The site on this putative quinol monooxygenase from Kiloniellaceae posed a problem of mixed chemistry. Where its helices met its strands, aromatic and aliphatic side chains lay beside charged residues and exposed backbone groups. A binder had to cover the nonpolar surface while giving the polar groups partners in exchange for the water they lost.

The target sequence was: MLWISAGIEVQDHAEIERARTELEKLVAATQHEPDCFKFEILQNIEKPQCFTLWECWADADALKAHFETTHTKAYLALGLTEVNYIERLESCAGGAMEQAA

The starting design, an 80-residue minibinder, was: QLSRRELREAIKRVYREVRRYMASNGKSASSSKAFLRFQLRDLGLEVSDQEINQLRYYALSDQEEQFIEFLEEIIRRNSQ

Folding the sequences together gives this model.
Amino acid sequence: MLWISAGIEVQDHAEIERARTELEKLVAATQHEPDCFKFEILQNIEKPQCFTLWECWADADALKAHFETTHTKAYLALGLTEVNYIERLESCAGGAMEQAA
Amino acid sequence: QLSRRELREAIKRVYREVRRYMASNGKSASSSKAFLRFQLRDLGLEVSDQEINQLRYYALSDQEEQFIEFLEEIIRRNSQ
């Protein structure tokens, strides 16, 4: 399994609510991808322009397929957020399927 | 005029240089955007801020094929 922790930031603060709405749409569409095990957005309480994406994919091919979808390309084309960091992570506990992801 | 193959190889070189830069020179958005613009200007390309952000997202996510395809689409549009 491939885990992703990503920090993204809305560049124009006037667009924070729009970005939240578009991210909610991205999350909803991504839930339908067959090899997506987790795709959540979390908004920073003290910095509402900042969001964390918490993701779990079957493997690297599942993540590649995610970037090929129209819903992912459509979100990126809006240009609302910039990536602060992306961490590509693997489980330390081996192949067990855990909900803690 | 570069062939499709030659263009893809040039883009792969840009991809590798951008990832090497991100790994060794820090991770700020502004510095990595500036480096990517520099590499693209060396290929004769001007891109928008949105396009730079999307290319950076692909590079940070280790998505080489999407990086290549997106940049090829930009080049195709700009030759109209």

All structures and outcomes here came from a structure prediction model rather than measurement, and real binding may differ.

The binder's third helix supplied most of the starting interface. Its Tyr57, Tyr58 and Leu60 covered a patch formed by target Phe67, Leu76, Val83 and Ile86. Around them, binder Lys33 and Arg56 formed salt bridges with target Glu82, and binder Asp62 with target Arg88. Each substitution was made in the best binder so far, the baseline, and judged against it.

## Variant 1: glutamate at 63

With glutamate in place of Gln63, predicted affinity fell sharply. The glutamine, in the loop after the third helix, had rested against target Phe67, whereas the variant could not be placed on the target with confidence. The two side chains are nearly the same shape, so the likely cost was a negative charge beside an aromatic ring.

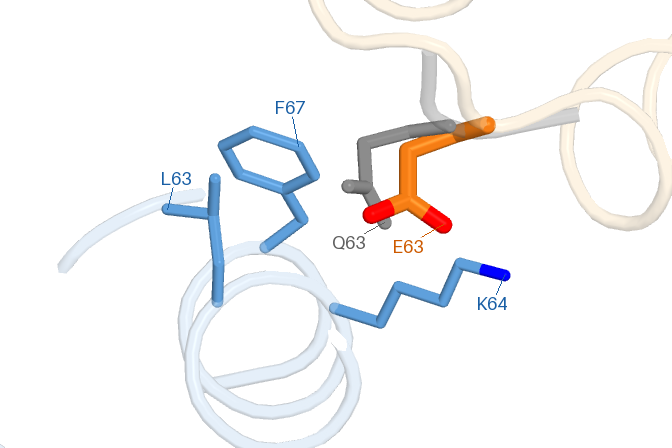
Glutamate (orange) in place of binder Gln63 (gray), with target Leu63, Lys64 and Phe67 in blue. Throughout, dashed lines are the polar contacts of just the one model drawn; the text goes by what most predictions agree on, which may be fewer bonds.

## Variant 2: leucine at 63

Leucine in place of Gln63 gave a far poorer predicted binder. A nonpolar side chain might have suited the contact with target Phe67, but no reliable binding arrangement emerged. The loop position may have needed a group that was polar yet uncharged.

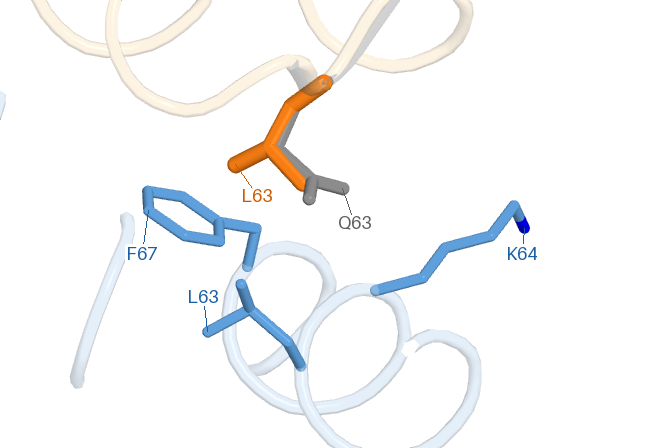
Leucine in place of binder Gln63, overlaid on the baseline pose beside target Leu63, Lys64 and Phe67.

## Variant 3: tyrosine at 50

The variant with tyrosine in place of Gln50 was predicted to bind much worse. From the third helix, the glutamine had hydrogen-bonded to the backbone of target Leu76 and touched target Ala77 and Gly79. With tyrosine the binder's position became uncertain, perhaps because a rigid ring fitted poorly so close to the target's main chain.

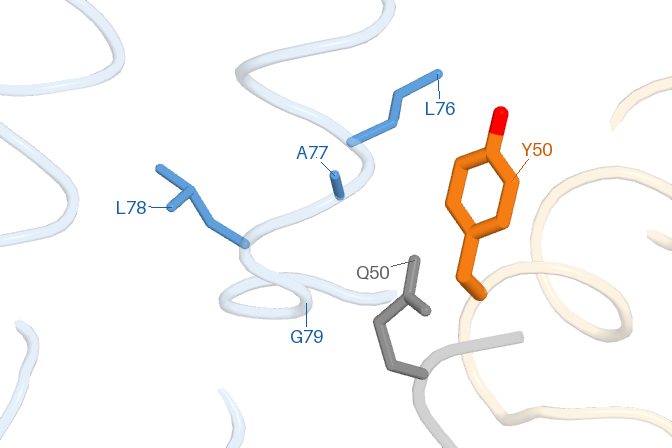
Tyrosine in place of binder Gln50, with target Leu76, Ala77, Leu78 and Gly79.

## Variant 4: methionine at 54

Methionine in place of Gln54 caused a steep fall in predicted affinity. This third-helix glutamine had lain against target Leu76, seemingly a suitable neighbour for methionine. The variant had no well-defined docking, however, and the original contact did not explain why.

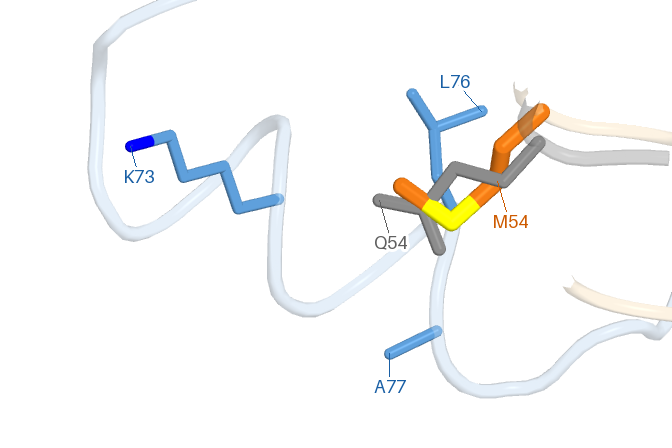
Methionine in place of binder Gln54, with target Lys73, Leu76 and Ala77.

## Variant 5: phenylalanine at 50

Phenylalanine in place of Gln50 made a much poorer predicted binder, with no dependable pose. Its side chain could not replace the hydrogen bond to the backbone of target Leu76. The shared outcome with tyrosine suggested that the ring was the difficulty, with or without a hydroxyl.

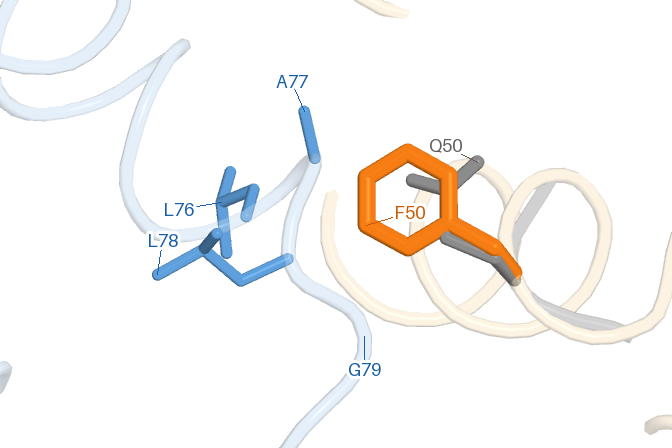
Phenylalanine in place of binder Gln50, overlaid on the baseline pose beside target Leu76 through Gly79.

## Variant 6: asparagine at 61

With asparagine in place of Ser61, the design was predicted to bind far worse. The serine had met target Phe67 at the end of the third helix, and the substitution left the complex poorly defined. A larger polar group may have been hard to accommodate against that ring.

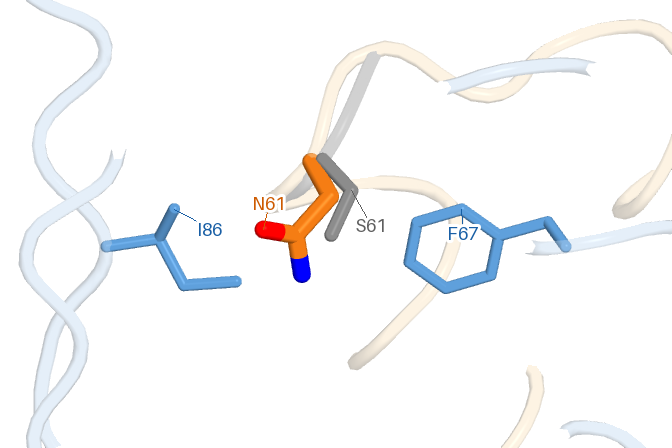
Asparagine in place of binder Ser61, overlaid on the baseline pose beside target Phe67 and Ile86.

## Variant 7: alanine at 61

When alanine stood in place of Ser61, predicted affinity rose. Alanine kept the contact with target Phe67, while binder Asn53 gained a hydrogen bond to the backbone of target Thr81 and binder Glu65 came against target Lys64. Alanine is small, favors helices and has no hydroxyl to strip of water, which plausibly let the helix seat better than serine or asparagine allowed. This variant became the baseline.

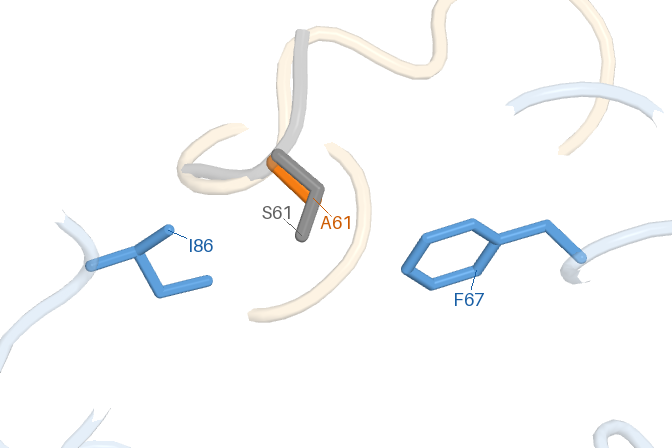
Alanine in place of binder Ser61, with target Phe67 and Ile86.

## Variant 8: arginine at 60

Arginine in place of Leu60 yielded a far poorer predicted binder. Both side chains reached from the third helix to target Val83 and Ile86, but arginine brought a charge that probably suited this nonpolar surface badly. Binder Asn53 traded its hydrogen bond to target Thr81 for one to target Glu82. Binder Ala29 and Glu65 lost their contacts with target Glu82 and Lys64, respectively, although binder Gln50 regained target Gly79.

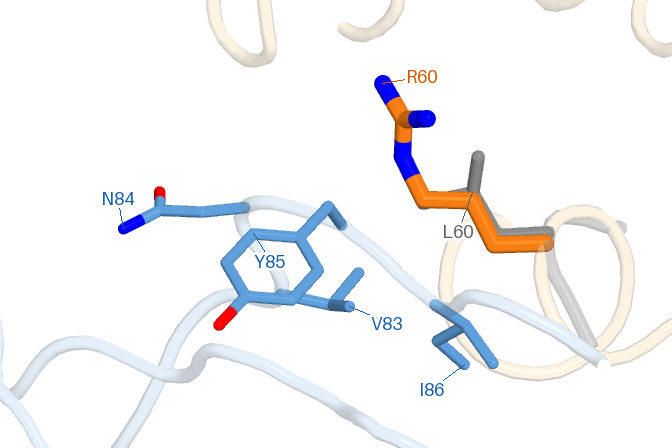
Arginine in place of binder Leu60, with target Val83, Asn84, Tyr85 and Ile86.

## Variant 9: tryptophan at 50

With tryptophan in place of Gln50, predicted affinity fell greatly. The baseline's backbone hydrogen bond to target Leu76 and contact with target Ala77 gave way to an uncertain pose. Even with binder Ala61 present, an aromatic ring appeared ill suited to this position.

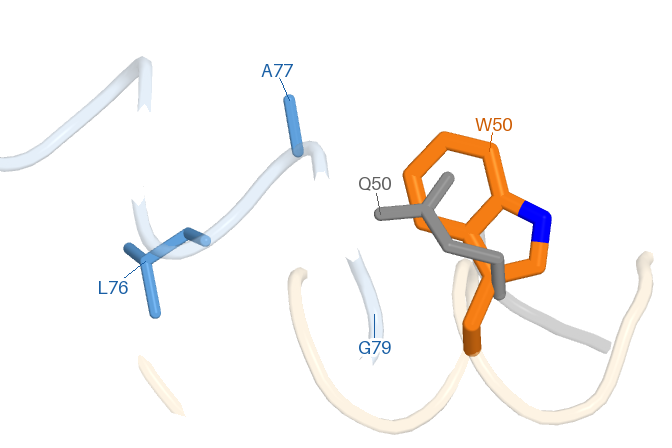
Tryptophan in place of binder Gln50, with target Leu76, Ala77 and Gly79.

## Variant 10: isoleucine at 29

Isoleucine in place of Ala29 left predicted affinity about the same. This second-helix position shifted its contact from target Glu82 to target Asn84, and binder Asn53 lost its bond to the backbone of target Thr81. Extra hydrocarbon probably had little to gain among polar neighbours, and the alanine was retained.

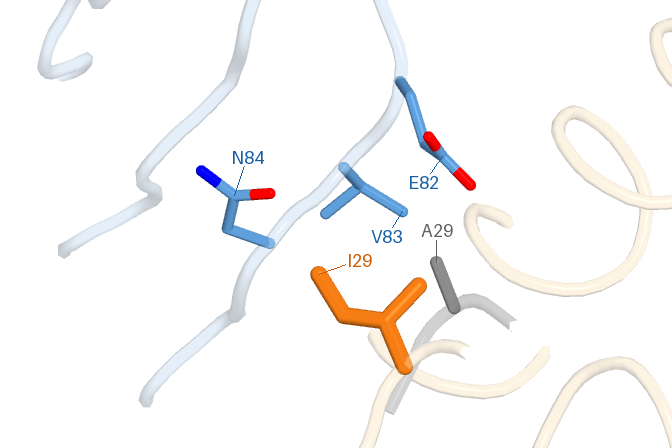
Isoleucine in place of binder Ala29, with target Glu82, Val83 and Asn84.

## Variant 11: glutamate at 63

Glutamate in place of Gln63, now on the Ala61 baseline, was again predicted to bind much worse. Where glutamine had touched target Phe67, no trustworthy arrangement remained. The nearby alanine evidently did not make the charge tolerable.

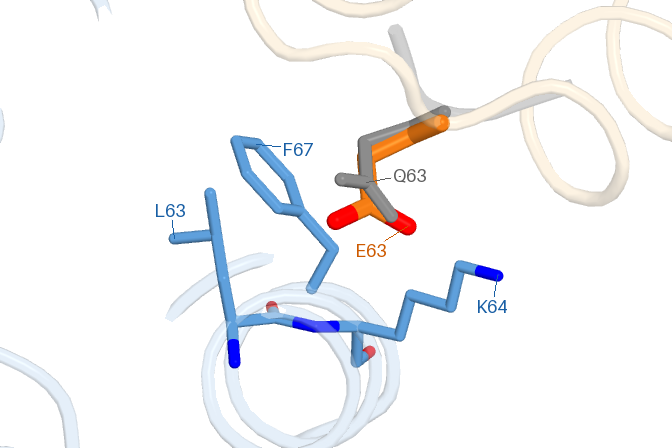
Glutamate in place of binder Gln63, with target Leu63, Lys64 and Phe67.

## Variant 12: tryptophan at 57

Tryptophan in place of Tyr57 produced a better predicted binder. From the third helix, tyrosine had contacted target Phe67, Leu76, Val83 and Ile86. Tryptophan gave up Ile86, kept the others and extended to target Ile8, Tyr75 and Thr81. Its broader ring system seemed to fill the largely nonpolar space between the target's helices and strands more completely. It joined Ala61 in the baseline.

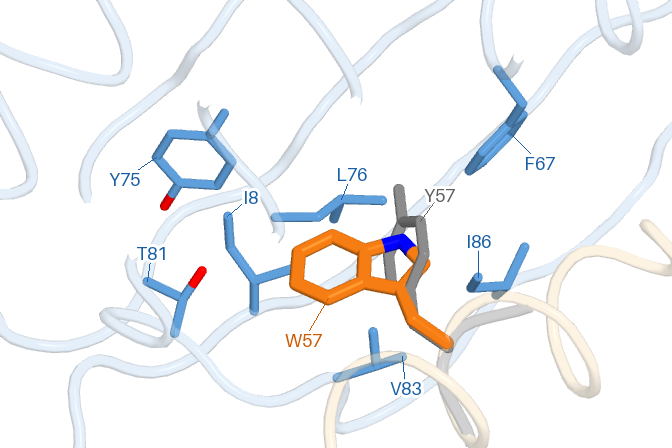
Tryptophan in place of binder Tyr57, with target Ile8, Phe67, Tyr75, Leu76, Thr81, Val83 and Ile86.

## Variant 13: glutamate at 60

With glutamate in place of Leu60, predicted affinity fell. Contact with target Val83 and Ile86 persisted, but as with arginine, a charged group was presumably a poor cover for them. Target Arg88 gained a salt bridge to binder Asp62, yet lost a hydrogen bond with the backbone of binder Ala61 and lay near the like charge of binder Arg19. Binder Ala29 also parted from target Glu82.

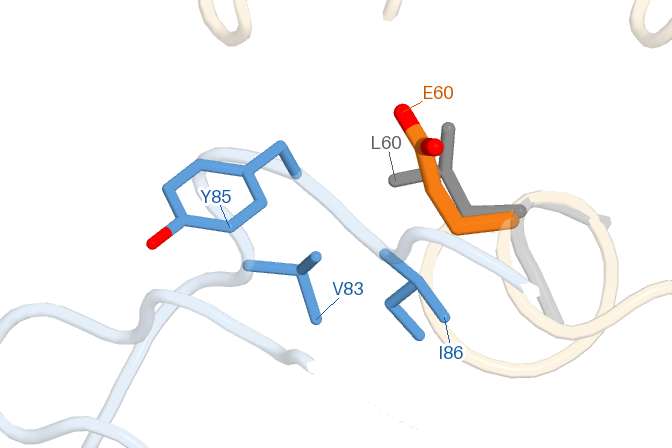
Glutamate in place of binder Leu60, with target Val83, Tyr85 and Ile86.

## Variant 14: lysine at 50

Lysine in place of Gln50 was predicted to bind about as well as the baseline and was not adopted. It lost the hydrogen bond to target Leu76 and only grazed target Ala77, Leu78 and Gly79. That bond therefore seemed dispensable, at least with binder Trp57 present. A flexible chain may have moved aside where rings could not, although the rings had been tested on earlier baselines.

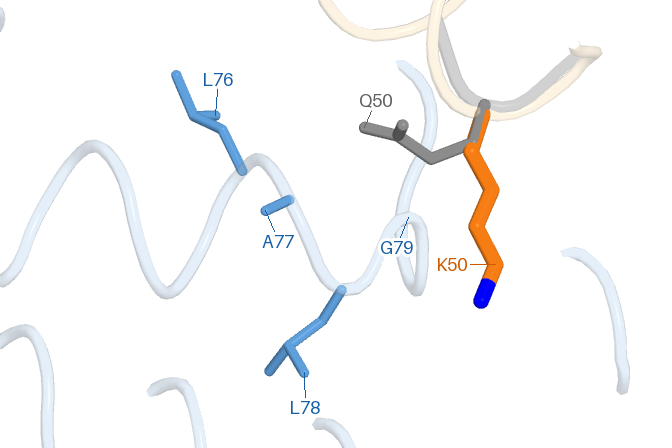
Lysine in place of binder Gln50, with target Leu76, Ala77, Leu78 and Gly79.

## Variant 15: glutamate at 63

On the baseline carrying Trp57 and Ala61, glutamate in place of Gln63 gave a much poorer predicted binder. This time the pose was interpretable: glutamate kept target Phe67 and also touched target Lys64, while binder Ala29 lost target Glu82. No salt bridge formed between the new glutamate and that lysine, so the cost of placing a charge there probably went unpaid.

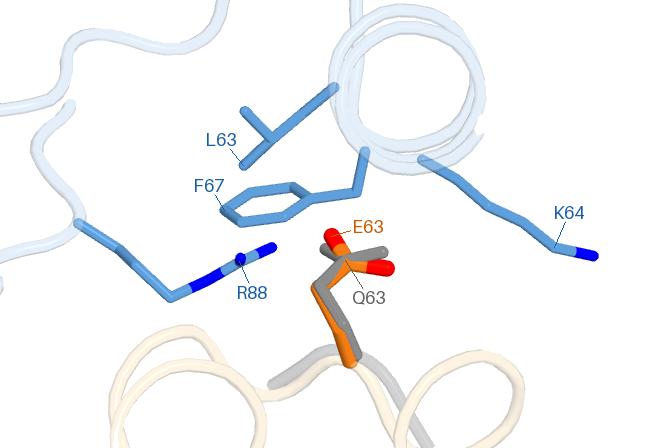
Glutamate in place of binder Gln63, with target Leu63, Lys64, Phe67 and Arg88.

## Variant 16: lysine at 69

With lysine in place of Glu69, predicted affinity was essentially unchanged. Neither side chain made lasting contact with the target from this position on the fourth helix, which probably explained why reversing the charge mattered so little. The baseline was kept.

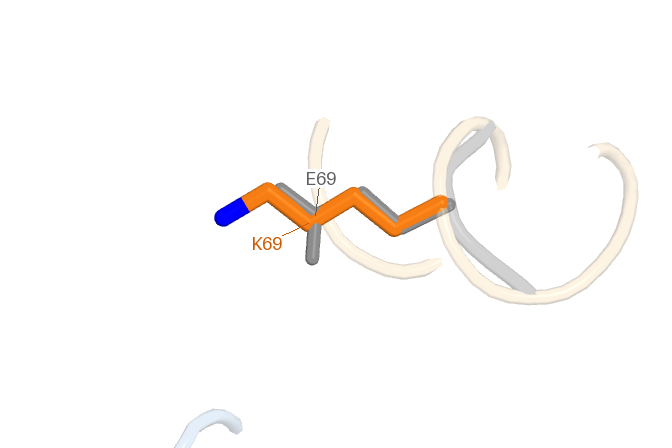
Lysine in place of binder Glu69, with no target residue near enough to be drawn.

## What the site favored

The best design was variant 12, carrying tryptophan in place of Tyr57 and alanine in place of Ser61. It was predicted to bind far better than the starting design, and its interface was modelled with confidence.

Its sequence was: QLSRRELREAIKRVYREVRRYMASNGKSASSSKAFLRFQLRDLGLEVSDQEINQLRWYALADQEEQFIEFLEEIIRRNSQ

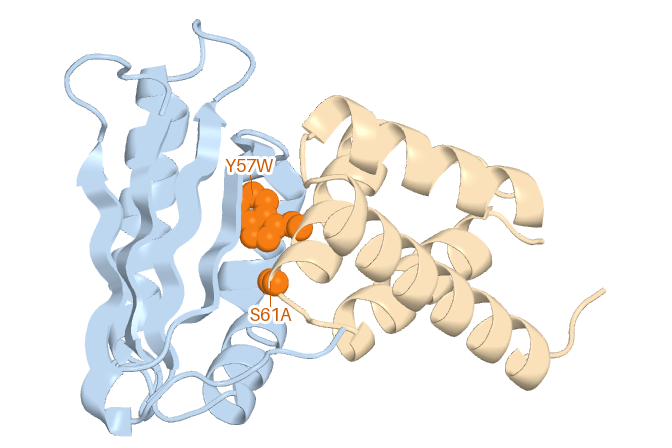
The final complex, with the target pale blue, the binder pale orange and binder Trp57 and Ala61 as orange spheres.

The predictions favored a nonpolar face on the binder's third helix, with each side chain sized to its place. That meant a large aromatic at 57 between the target's helices and strands, leucine at 60 over target Val83 and Ile86, and a small alanine at 61 against target Phe67. Binder Tyr58, never varied, added cover for target Phe67 and Leu76.

Around this core they favored polar side chains: neutral glutamine at binder positions 54 and 63, and flexible glutamine or lysine at 50. Binder Asn53 and Arg56 hydrogen-bonded to the backbone of target Thr81 and Val83, and binder Lys33 and Glu65 formed salt bridges with target Glu82 and Lys64, though none of these binder residues was tested by substitution.

The predictions argued against aromatic rings at binder position 50, either charge at 60, asparagine at 61 and glutamate at 63. They also disfavored methionine at 54 and leucine at 63, so a nonpolar neighbour on the target was not by itself a reason to make a binder residue nonpolar.